Interviewer: How does a small helical protein grip a sheet whose exposed hydrophobic side chains lie among acidic and basic ones? That is the problem at this site on the ADP-ribosyltransferase domain of Pseudomonas aeruginosa exoenzyme S.

The target sequence is: DGLVKRFGADAEKYLGRQPGGIHSDAEVMALGLYTGIHYADLNRALRQGQELDAGQKLIDQGMSAAFEKSGQAEQVVKTFRGTRGGDAFNAVEEGKVGHDDGYLSTSLNPGVARSFGQGTISTVFGRSGIDVSGISNYKNEKEILYNKETDMRVLLSASDEQGVTRRVLEEAALGE

The starting minibinder, of 68 residues, is: SISPELIDKFFEFFEKIETLEDSREYVEIFLDAQAANSDRLLAELMAAFAPIYARRRAARRAARGEPR

Here is the predicted structure of the unmutated complex.
Amino acid sequence: DGLVKRFGADAEKYLGRQPGGIHSDAEVMALGLYTGIHYADLNRALRQGQELDAGQKLIDQGMSAAFEKSGQAEQVVKTFRGTRGGDAFNAVEEGKVGHDDGYLSTSLNPGVARSFGQGTISTVFGRSGIDVSGISNYKNEKEILYNKETDMRVLLSASDEQGVTRRVLEEAALGE
Amino acid sequence: SISPELIDKFFEFFEKIETLEDSREYVEIFLDAQAANSDRLLAELMAAFAPIYARRRAARRAARGEPR
């Protein structure tokens, strides 16, 4: 409702695209807007601890609700993430748990993940990710999205021959 | 420290591992070699793991009725 008022057709174009069919119109539109252009400013504000503007609050609220409904998959999903530089897990010692203050985008396709950057290439094991490929206009990215502040254990960090940081992460809940 | 070349080979294989359990076991191989600061140990453990993994993968596929 608020998303339609604030974003108009940019939000409405995502209606009818449902990952698993359990999400409300507001949740679907929030996920859609995120996967479009809004992820950059939203994640920057979250990671920097800045106050979200009204539109960002609506997207964040819809995303959070989507994750609360989705819960956890029965099977662990292996995905990949590439970033141009370091990431939030640079500060996390091997064996320890940390999180990204923003939302964490991953891909089922390691080649796609590498295309987003090769400063850090991470493998991510989790059960709480949402498959947003049915909503996103970039379906070939095979995106699995994790909630902001999802706790991840760093199983391994190392630098490869090209100086790329290689990291293995798993949701902390998997070890419970 | 472990040579970057071996790290490349480690992750090339790691991307192919299908289960979390096998993945955790393979990560432990790296951590053991790193603690020993030994490229030789890593290479030996990687070589030993590959056929074990291949047998496990074949057994899982046979149990599901998939062709070999």

Designer: Every structure and binding outcome here is computed, and none is measured.

Interviewer: The first round makes the binder substitutions E5K, F14L and V27I. E5 grazes target E161, F14 lies against target T123, F125 and V168, and V27 meets target L155 and L156. What happens?

Designer: Predicted binding is about unchanged, so the starting design stays. L14 loses the ring's packing and binder E15 loses its salt bridge to target R166, while I27 reaches target V168. Gains and losses may cancel.

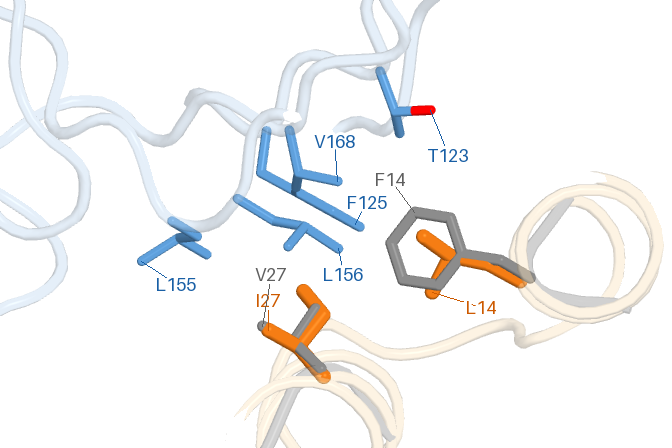
F14L and V27I near target T123, F125, L155, L156 and V168, with old side chains gray, new ones orange and target residues blue. Throughout, dashed lines are the polar contacts of just the one model drawn; some don't hold up in repeat predictions, and the text doesn't count them.

Interviewer: What about F11D, F14V and I17Y? F11 rests on target L156, R166 and V168, while F14 and I17 make backbone hydrogen bonds to target K78.

Designer: The calculation strongly disfavors them and finds no reliable placement for the binder. Removing both rings and putting a charge against hydrophobic side chains probably costs too much, though no substitution can be blamed alone.

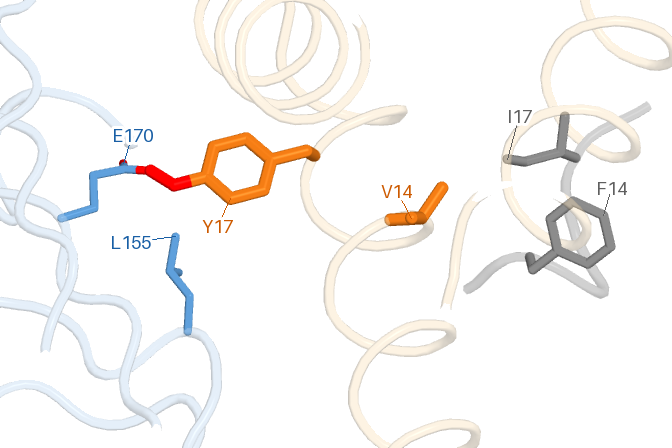
F14V and I17Y near target L155 and E170, with the old binder laid onto the new pose.

Interviewer: And E5Y with R24S? E5 is at the interface's edge, and R24, in the binder's second helix, forms a salt bridge with target E170.

Designer: This variant is far less likely to bind, by the model. The binder sits differently, and neither new residue keeps a steady contact. The lost charge pair may help position the helix.

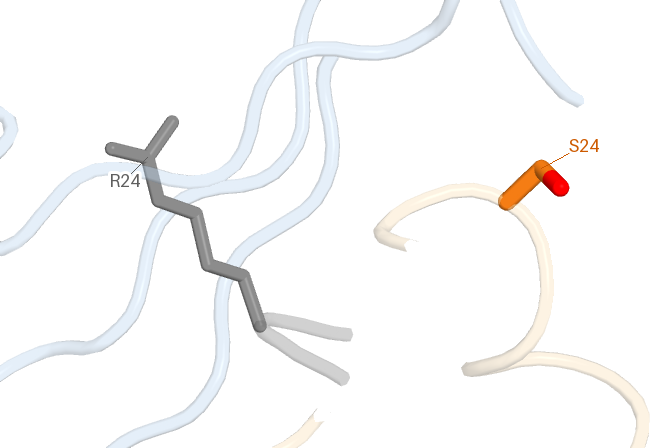
R24S, with the old binder laid onto the new pose and no target residue close enough to draw.

Interviewer: Suppose F14L comes with E15D. E15 bridges to target R114 and R166 and, like F14, has a backbone hydrogen bond to target K78.

Designer: That is expected to reduce affinity. D15 keeps both bridges but loses the backbone bond. L14 again lacks the ring's packing, and binder F10, V27 and F30 lose contacts too, suggesting a looser hydrophobic fit.

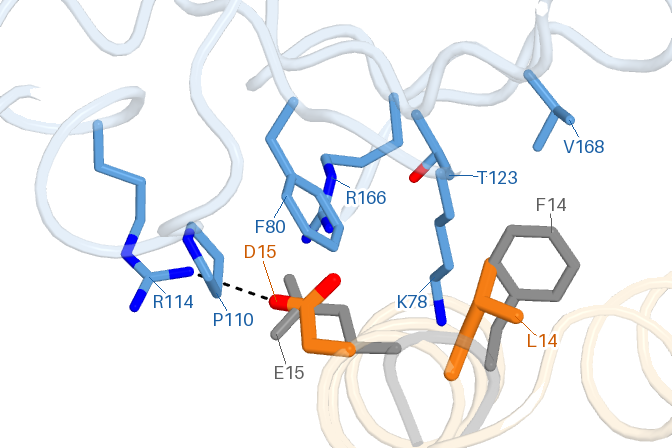
E15D and F14L near target K78, R114, T123, R166 and V168.

Interviewer: How do R24K and L31Y fare? R24 pairs with target E170, and L31 only brushes target E94, L155 and L156.

Designer: The calculation has no real preference, so neither is kept. K24 preserves the salt bridge, and Y31 lies against target L155 and hydrogen-bonds to its backbone. Contacts lost at binder D8 and F10 may offset that gain.

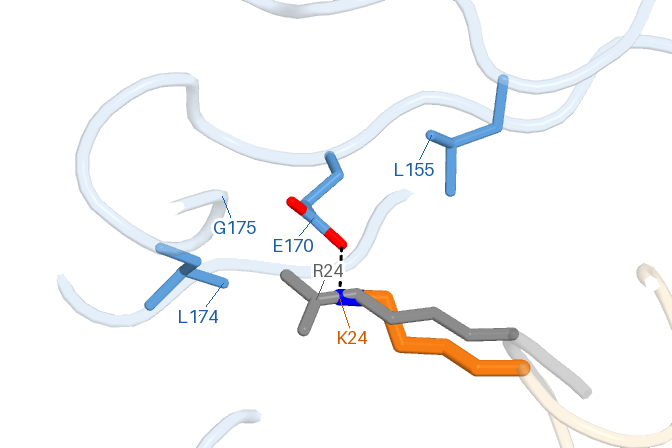
R24K near target L155, E170, L174 and G175.

Interviewer: Another round pairs F11D with F30D. F11 covers target L156, R166 and V168, and F30 meets target L156 and A158 from the second helix.

Designer: Binding becomes far less likely, by the model, and no dependable pose emerges. Aspartates would have to shed water to cover this greasy patch, which probably explains the result. The starting design remains the best design so far.

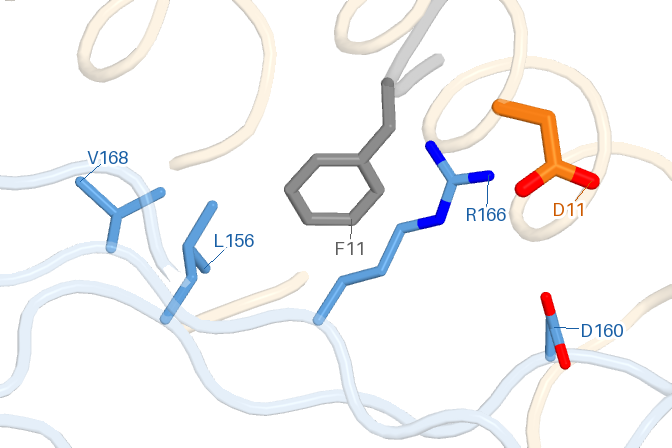
F11D near target L156, D160, R166 and V168.

Interviewer: Take E5K with D8S, in the first helix. E5 skims target E161. D8 touches it and bonds to its backbone, lying near the negative charges of target D160 and E161.

Designer: The pair is favored by the calculation, giving a new best design so far. S8 keeps the hydrogen bond without the charge, and K5 settles against target E161. Binder P4 and Q34 gain hydrogen bonds to target E161 and E94 respectively, although E15 loses its bridge to target R166. Removing acids beside an acidic loop plausibly relieves repulsion.

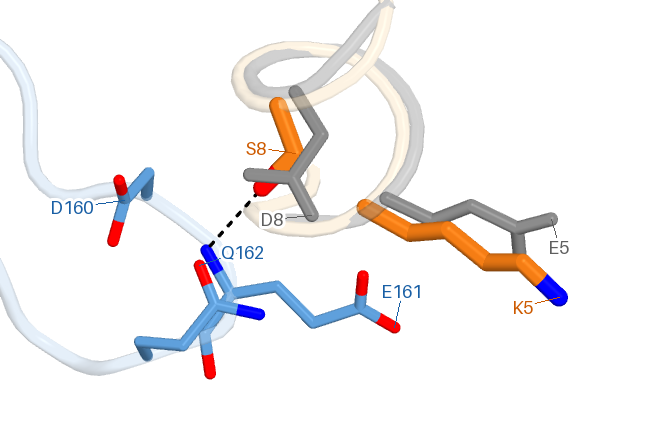
D8S and E5K near target D160, E161 and Q162.

Interviewer: On that design, what do F11W and F14W do? F11 contacts target L156, R166 and V168, and F14 contacts target K78, T123, F125 and V168.

Designer: They are expected to reduce affinity sharply. Both tryptophans keep those partners, and W14 adds a hydrogen bond to target T123. However, binder I7 loses target A158 and S159, and P4 loses its backbone bond. The larger rings may lift the start of the helix away.

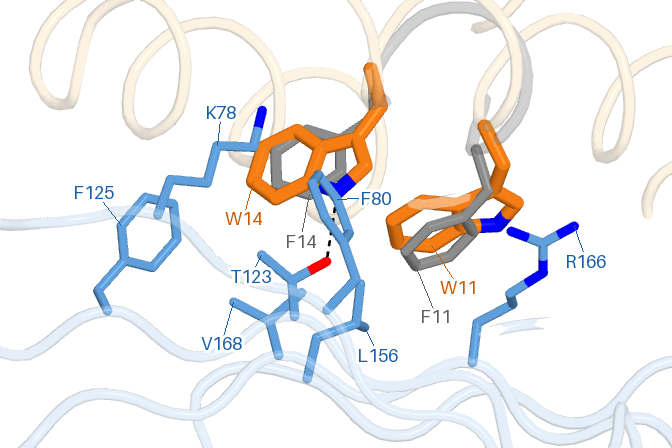
F14W and F11W near target K78, T123, F125, L156, R166 and V168.

Interviewer: Consider I17E and F30V. I17, in the loop between the binder's first two helices, bonds through its backbone to target K78, and F30 leans on target L156.

Designer: The calculation disfavors this pair. E17 loses the hydrogen bond and hardly reaches target K78, despite their opposite charges. V30 still touches target L156, but binder F14 loses target V168. A shifted loop or thinner hydrophobic cover could be responsible.

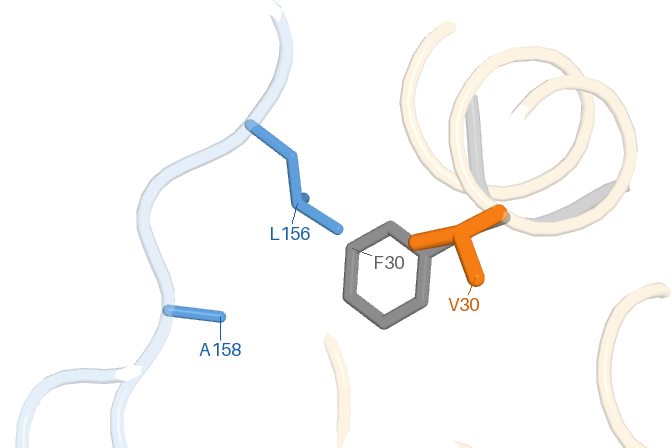
F30V near target L156 and A158.

Interviewer: What of E15D, S23A and E44V? E15 now lies against target F80 and P110 and pairs with target R114. S23 bonds to target K78 and touches target F125. E44, in the third helix, has no lasting partner on the target.

Designer: Together they are expected to enhance affinity, and all three carry forward. D15 switches its salt bridge to target R166 and gains a backbone bond to target K78. A23 keeps only its contact with target F125, V44 stays off the interface, and binder L20 reaches target L174. The shorter acid may suit R166, but it also appears in a disfavored variant with F14L, so its own contribution is uncertain.

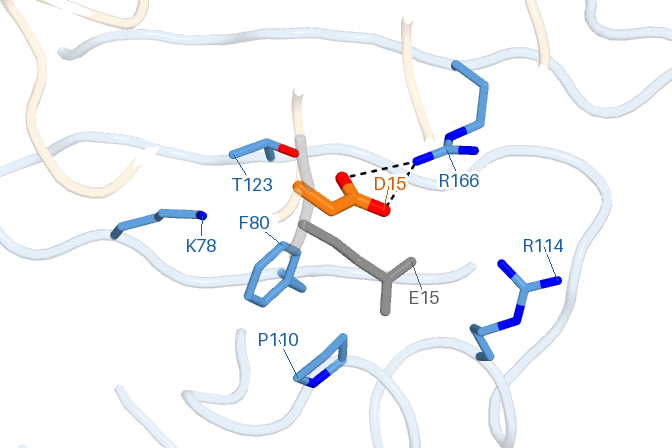
E15D near target K78, F80, P110, R114 and R166.

Interviewer: Next come I7K, F10A and F14Y. I7 lies along target A158, S159 and D160, F10 touches target L156, and F14 sits on target T123 and V168.

Designer: These are heavily disfavored by the calculation, which cannot place the binder with confidence. A charge, a shortened side chain and an added hydroxyl probably erode the helix's hydrophobic face, though their effects cannot be separated.

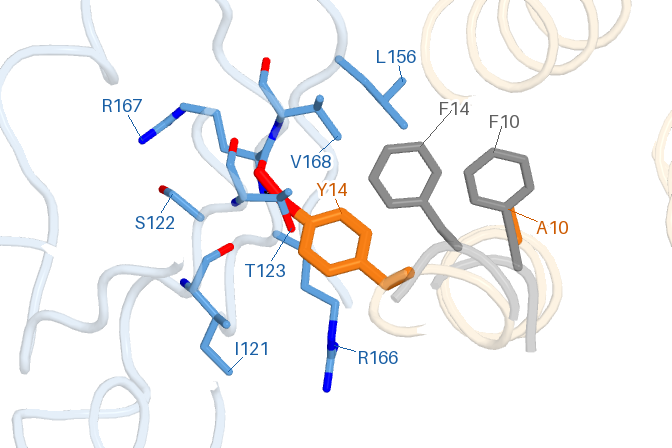
F14Y and F10A near target T123, L156, R166 and V168.

Interviewer: And I7V with S8D? I7 has those same partners, and S8 hydrogen-bonds to both the backbone and side chain of target E161.

Designer: The variant is less likely to bind, by the model. V7 keeps its contacts, but D8 puts a negative charge back beside target D160 and E161, and binder P4 loses its backbone bond. Repulsion fits both rounds that alter position 8, although neither changes it alone.

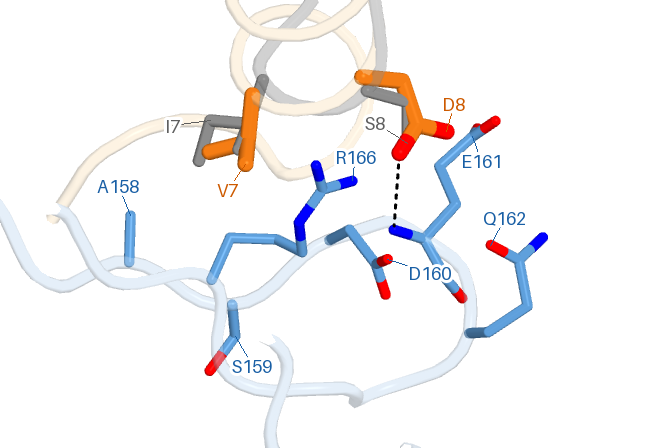
I7V and S8D near target A158, S159, D160 and E161.

Interviewer: How about L20Y and A23S, in the second helix? L20 meets target V76, F125 and L174, and A23 touches target F125.

Designer: The model makes this variant more likely to bind, and it becomes the best design so far. Y20 keeps the leucine's partners and adds a hydrogen bond to target E170. S23 and the backbone of binder F14 regain their bonds to target K78, while D15 loses its own. Both new side chains seem to suit the rim of the patch, where a hydroxyl can reach a charged neighbor while the packing stays in place.

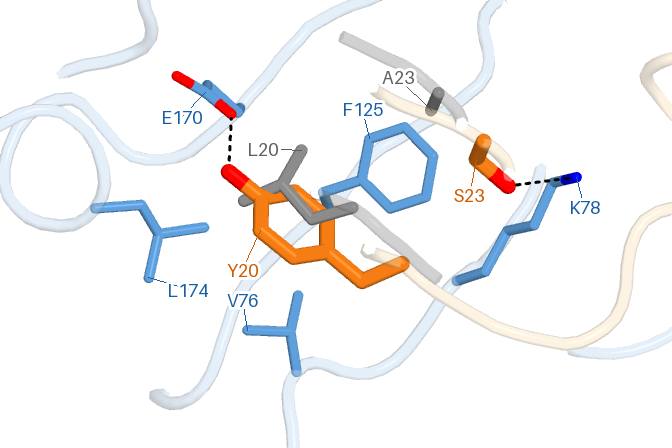
L20Y and A23S near target V76, K78, F125, E170 and L174.

Interviewer: What follows from F14L with D15E? F14 rests against target K78, T123, F125 and V168, while D15 touches target F80 and pairs with target R166.

Designer: Affinity is expected to fall, so neither is kept. E15 turns to target R114, binder S23 loses its hydrogen bond, and L14 retains only its backbone bond to target K78. Leucine loses the ring's packing in every round that includes it, making that a plausible cause.

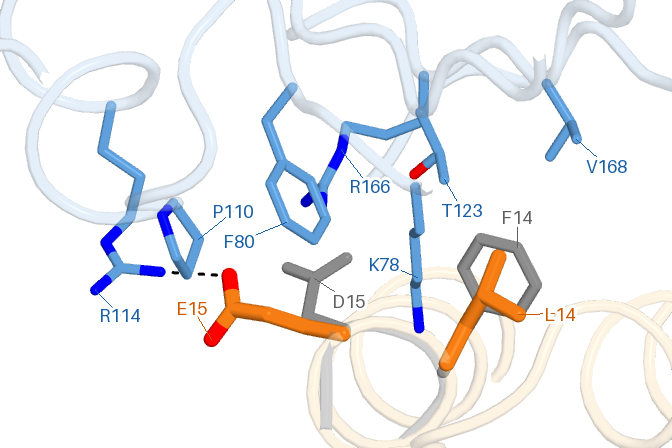
D15E and F14L near target K78, F80, R114, T123, R166 and V168.

Interviewer: Which design comes out best overall?

Designer: The one carrying E5K, D8S, E15D, L20Y and E44V, with serine back at position 23. It is far more likely to bind than the start, by the model, and its interface is predicted with confidence.

Its sequence is: SISPKLISKFFEFFDKIETYEDSREYVEIFLDAQAANSDRLLAVLMAAFAPIYARRRAARRAARGEPR

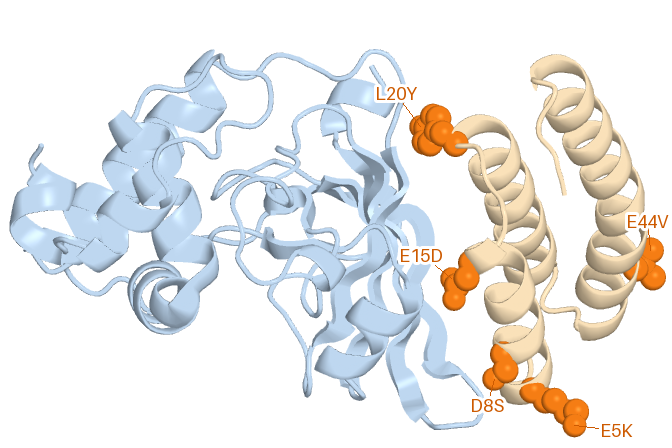
The whole final complex, with the target pale blue, the binder pale orange and the side chains that differ from the start as orange spheres.

Interviewer: So what does this target want from a binder?

Designer: The predictions favor a hydrophobic center, with binder I7, F11, F14 and F30 covering the target's strands around F125, L156, A158 and V168. Phenylalanine appears to be the best size at 11 and 14, since no variant with smaller or larger residues there is favored.

Around that center they favor matched polar groups: a neutral S8 and a basic K5 beside the target's acidic loop, an acid at 15 facing target R166, and a base at 24 with tyrosine at 20 facing target E170. Binder S23 and the backbones of F14 and I17 hold target K78.

They disfavor variants that put charges into the hydrophobic face, restore the acid at 8 or remove the base at 24. Because the substitutions come in groups, each preference for a single position remains an inference.